Mutating a nanobody against a DUF3168 protein

The target was a DUF3168 domain-containing protein from Alphaproteobacteria, possibly a single domain of it: MQPLTNDATTALLRALRASFVRFGGVAFEDIASRSWASITFTGARHEIMLRLDGDQADAAATAFLSNLEAAEFRLRGHILADIALLSEERSVGPGGSPRVRMRLEALTVEDG

The starting binder was this nanobody: QVQLVESGGGLVQAGGSLRLSCAASGRGVRIHSMAWFRRAPGKEREFVAAILVRQGYTYYTDSVKGRFTISRDHAKNTVSLQMNSLRPEDTAVYYCAAMSLGPGGGIMHESWGQGTRVTVSA

The site included a target loop carrying W36, I39 and F41, hydrophobic strand residues such as I79, A81 and L107, and the charged residues R45, E69 and D82. Numbering runs sequentially along each chain, without an antibody scheme. All structures and binding effects here came from computation rather than measurement.

The first variant, L101Y in CDR3, was predicted to bind more tightly. Leucine had made no lasting contact, whereas tyrosine hydrogen-bonded to target D82, suggesting that its longer reach and polar tip suited this spot. Elsewhere, binder Y57 gained a hydrogen bond to the target backbone and binder R54 lost one. L101Y was carried forward.

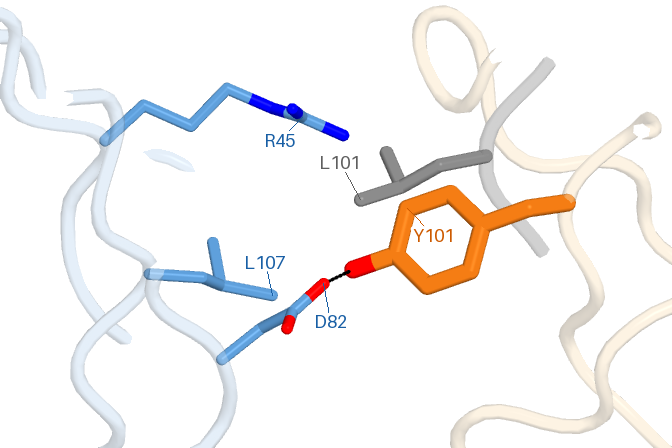
L101Y is shown with the old side chain in gray, the new one in orange, and target R45, D82 and L107 in blue. Throughout, dashed lines are the polar contacts of just the one model drawn; only those that persist from model to model count as bonds in the text.

Y57D in CDR2 was predicted to destabilize the complex severely. The tyrosine had rested against target F41, I79 and D111 and hydrogen-bonded to D111 and the G112 backbone. The variant could not be placed reliably, so its contacts were unknown, but repulsion between the new carboxylate and target D111 was a plausible cause. Y57 stayed.

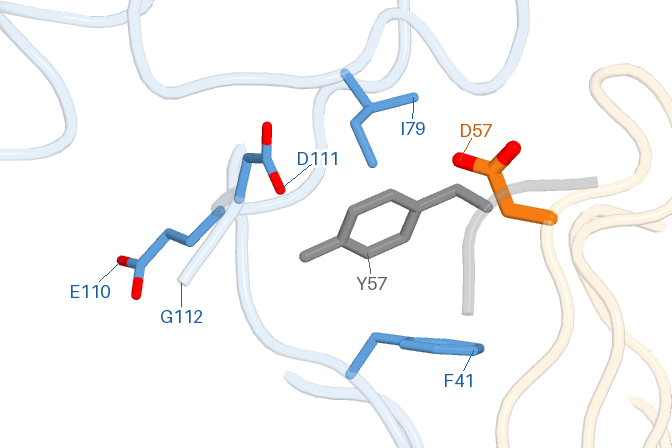
Y57D is shown with target F41, I79, D111 and G112.

With H32P in CDR1, the modelled interface improved greatly. Histidine had lain against target W36 and L107; proline kept L107 and exchanged W36 for A81. Nearby, binder R30 gained a salt bridge to target E69 and packing against D82 and A84, although binder S33 lost its hold on target T40. Proline restricts the backbone and may have settled the loop in a shape that served R30. This became the best design so far.

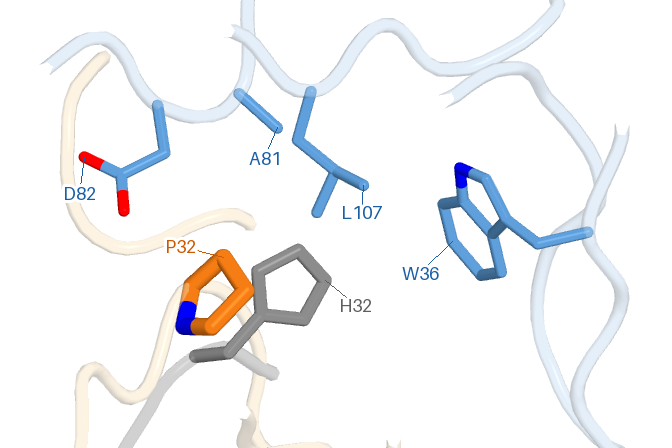
H32P is shown with target W36, A81, D82 and L107.

Combining R54N and Y57F in CDR2 with E110M in CDR3 made predicted binding much weaker. Arginine had hydrogen-bonded to the backbone of target L68, E69 and A71, while the shorter asparagine bonded to A81 and D82 instead. F57 still met target I79, but M110 only grazed the loop where glutamate had contacted target S38 and I39. No single mutation could be blamed, and none was kept.

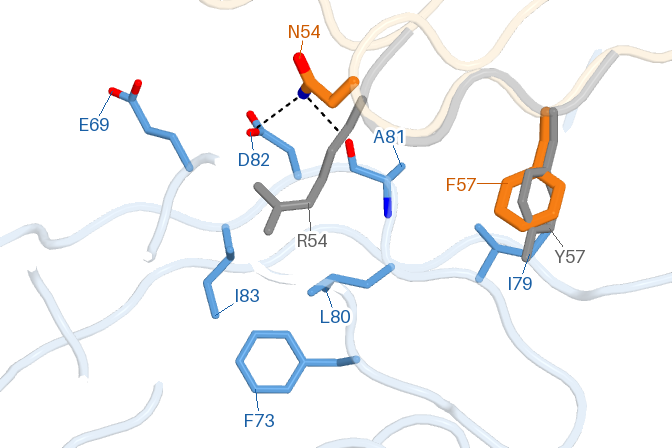
R54N and Y57F are shown with target E69, I79, A81 and D82.

A variant carrying R54M and Y59M in CDR2 plus Y101N was predicted to bind far more weakly and was dropped. M54 lay along target E69 and A81 through I83, without arginine's hydrogen bonds to the helix backbone. M59 preserved the contact with target F41. N101 bonded to target E105 but gave up tyrosine's contacts with R45 and D82. The losses at binder positions 54 and 101 were both reasonable suspects.

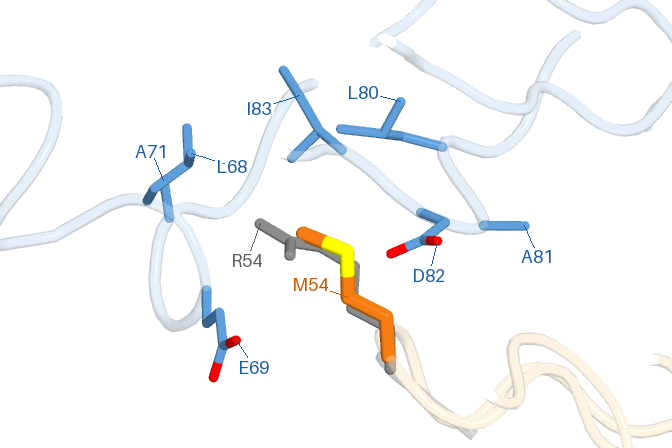
R54M is shown with target L68, E69, A71 and D82.

A50Y in CDR2 was predicted to be harmful. Alanine had touched target F41, and tyrosine reached T40 as well, as did binder framework residues F37 and F47. However, binder Y59 came away from target F41, and binder G102 lost its backbone hydrogen bond to target R45. The bulky ring may have shifted how the binder sat, and alanine remained.

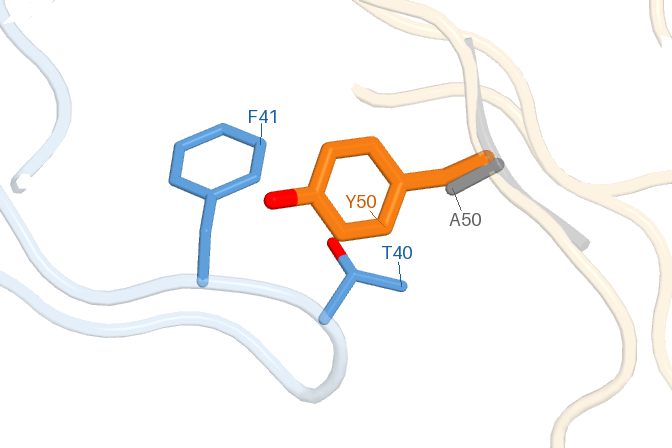
A50Y is shown with target T40 and F41.

Y57N was predicted to be harmless, leaving binding about the same. In the best design so far, the tyrosine contacted only target I79, which asparagine merely brushed. The ring therefore seemed dispensable by this stage, consistent with charge having been the trouble with aspartate, though that was tested in an earlier design. The variant was not adopted.

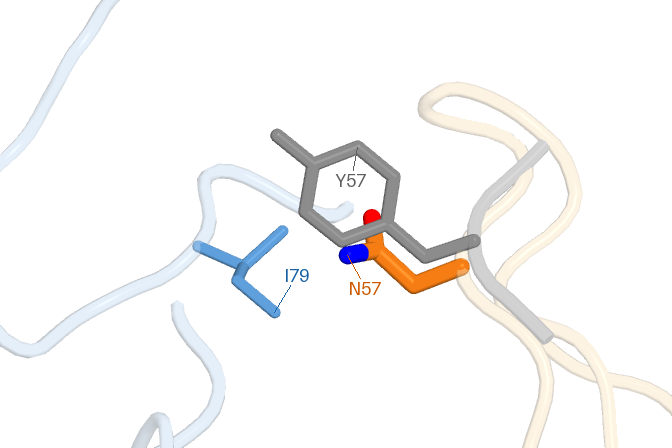
Y57N is shown with target I79.

The modelled interface deteriorated with Y101H. Histidine retained the hydrogen bond to target D82 but lacked tyrosine's packing against R45 and D82. The backbones of binder G102 and G104 also lost their bonds to target R45 and E105, respectively. A hydrogen bond from a smaller ring was apparently not enough.

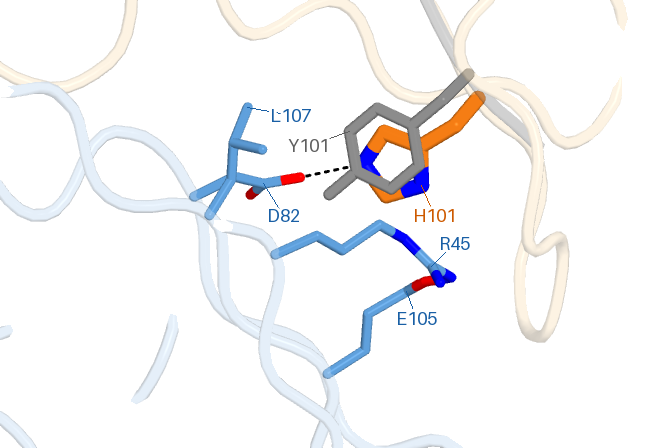
Y101H is shown with target R45, D82, E105 and L107.

Y101F weakened predicted binding too. Phenylalanine sat against target D82, E105 and L107 but had no hydroxyl to bond with D82, and binder R30 traded its salt bridge with target E69 for one with E105. Together with histidine, this suggested that the position benefited from having a large ring and a hydrogen bond donor at once. Tyrosine was retained.

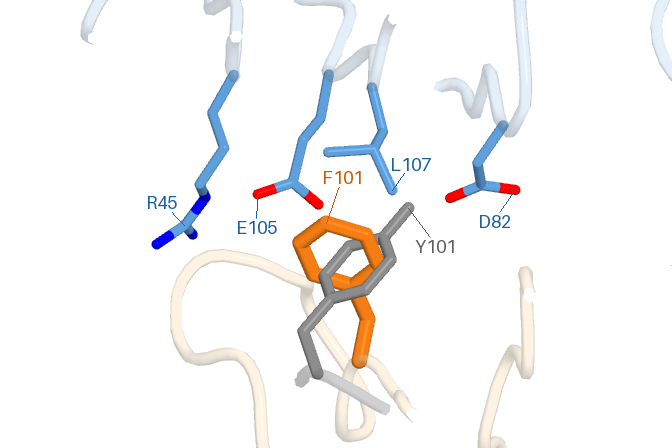
Y101F is shown with target R45, D82, E105 and L107.

G104P in CDR3 was predicted to destabilize the complex and was set aside. The glycine backbone had hydrogen-bonded to target E105; proline made no persistent contact, and neighboring binder G105 lost its bond to E105 too. Proline has no backbone NH and cannot adopt many of glycine's conformations, either of which could have mattered.

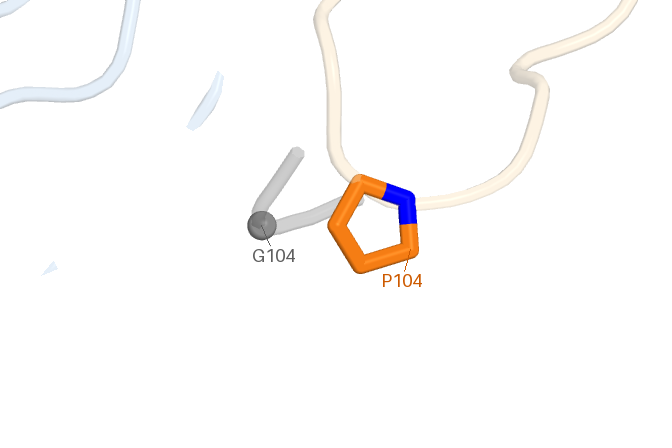
G104P is shown with the old binder superimposed on the new pose.

For R30I in CDR1, predicted binding was far weaker. Arginine had formed salt bridges with target E69 and D82 while lying against D82 and A84. The isoleucine variant yielded no trustworthy binding geometry, but a short, uncharged side chain could not have replaced those ionic interactions.

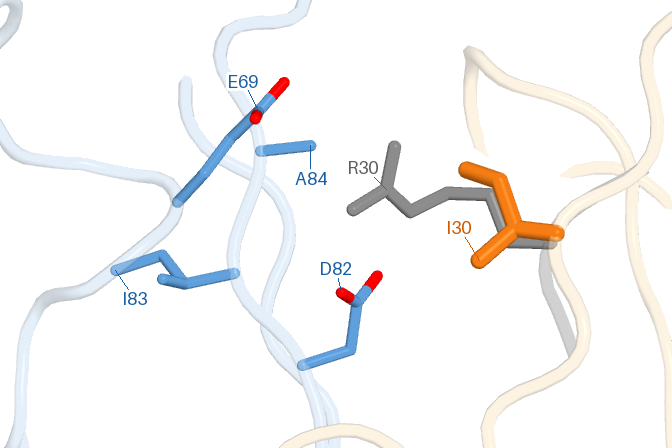
R30I is shown with target E69, D82, I83 and A84.

R30K was also predicted to be harmful, though less so. Lysine kept the salt bridge to target D82 but lost E69 and the packing, and binder P32 slipped off target A81. Positive charge seemed to do part of the job, with arginine's broad guanidinium group better able to span the acidic patch. R30 stayed.

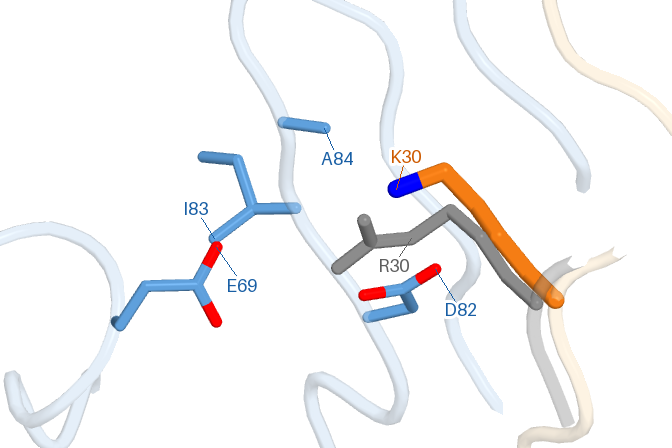
R30K is shown with target E69, D82, I83 and A84.

Together, L52D and Y59E in CDR2 and Y101R were predicted to destabilize the complex greatly. L52 had nestled against target F41, I79 and V109, Y59 against F41, and Y101 against R45 and D82. No dependable pose emerged for the variant, which was discarded. Burying carboxylates on a hydrophobic patch was probably costly, but that could not be separated from the loss of Y101.

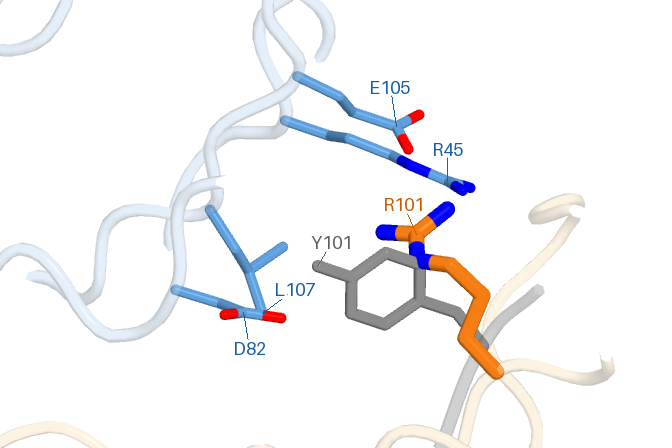
Y101R is shown with target R45, D82, E105 and L107, with the variant superimposed on the earlier design's pose.

With Y101D alone, the modelled interface deteriorated sharply. Aspartate formed a salt bridge with target R45, but it gave up tyrosine's packing and hydrogen bond and sat close to target D82 and E105. Repulsion from those acids likely helped outweigh the favorable pairing, a reason to check every charged neighbor of a position. Y101 remained.

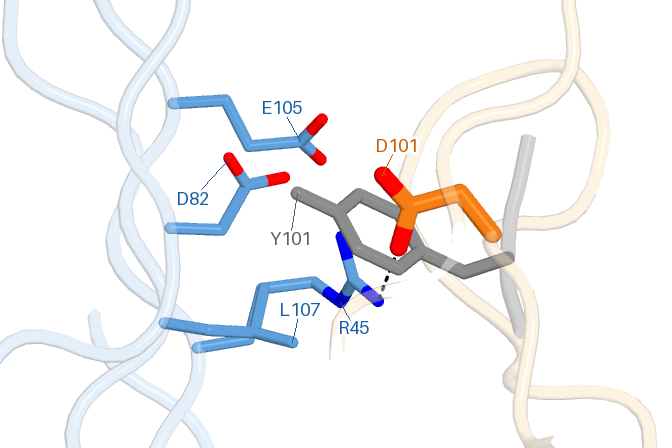
Y101D is shown with target R45, D82, E105 and L107.

Y57N combined with the CDR3 mutations M99D and G105S was predicted to bind more tightly. N57 maintained contact with target I79. D99 lay against target W36, as methionine had, and added a hydrogen bond to S38, while S105 lost glycine's backbone bond to target E105. Binder R54 gained contact with target L80, and binder Y101 and G102 let go of target R45. The new bond to S38 may have helped, but no variant tested M99D alone. All three mutations were carried forward.

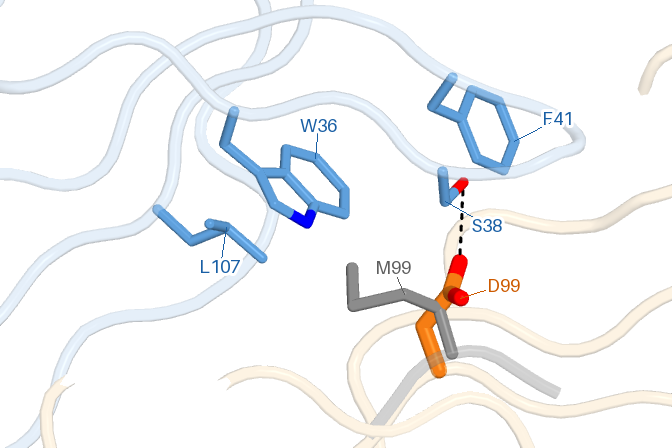
M99D is shown with target W36, S38, F41 and L107.

On that background, D99K was predicted to bind more weakly. Lysine contacted target W36 and S38 and hydrogen-bonded to the A37 backbone, but the bond to S38 disappeared. A short hydrogen bond acceptor seemed to suit this loop better than a long cation, despite some added packing elsewhere. D99 was kept.

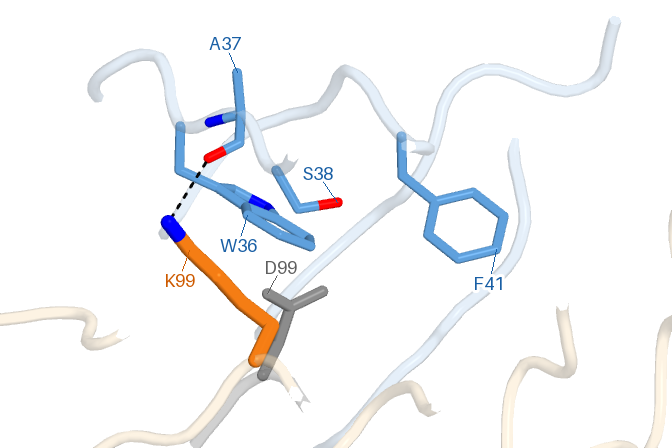
D99K is shown with target W36, A37, S38 and F41.

The best design overall carried H32P, Y57N, M99D, L101Y and G105S. Its interface was modelled with confidence, and it was predicted to bind far more tightly than the start. Its sequence was: QVQLVESGGGLVQAGGSLRLSCAASGRGVRIPSMAWFRRAPGKEREFVAAILVRQGNTYYTDSVKGRFTISRDHAKNTVSLQMNSLRPEDTAVYYCAADSYGPGSGIMHESWGQGTRVTVSA

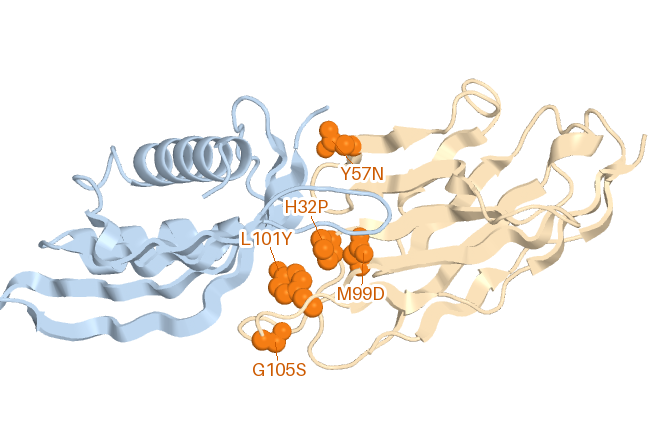
The whole final complex is shown with the target in pale blue, the binder in pale orange, and side chains that differ from the start as orange spheres.

Against this target, the predictions favored arginine at binder position 30 to bridge target E69 and D82, proline at 32 against target A81 and L107, and tyrosine at 101 to pack against and hydrogen-bond to target D82. They also preferred a small residue at 50, glycine at 104, and aspartate over lysine at 99. Evidence from combined mutations, and so less certain, supported keeping binder R54 on the target's helix backbone and binder L52 and Y59 on the hydrophobic patch around target F41. Position 57 accepted either tyrosine or asparagine. The models disfavored acidic side chains at 57 or 101, near the target's own acids, along with bulk at 50 and proline at 104.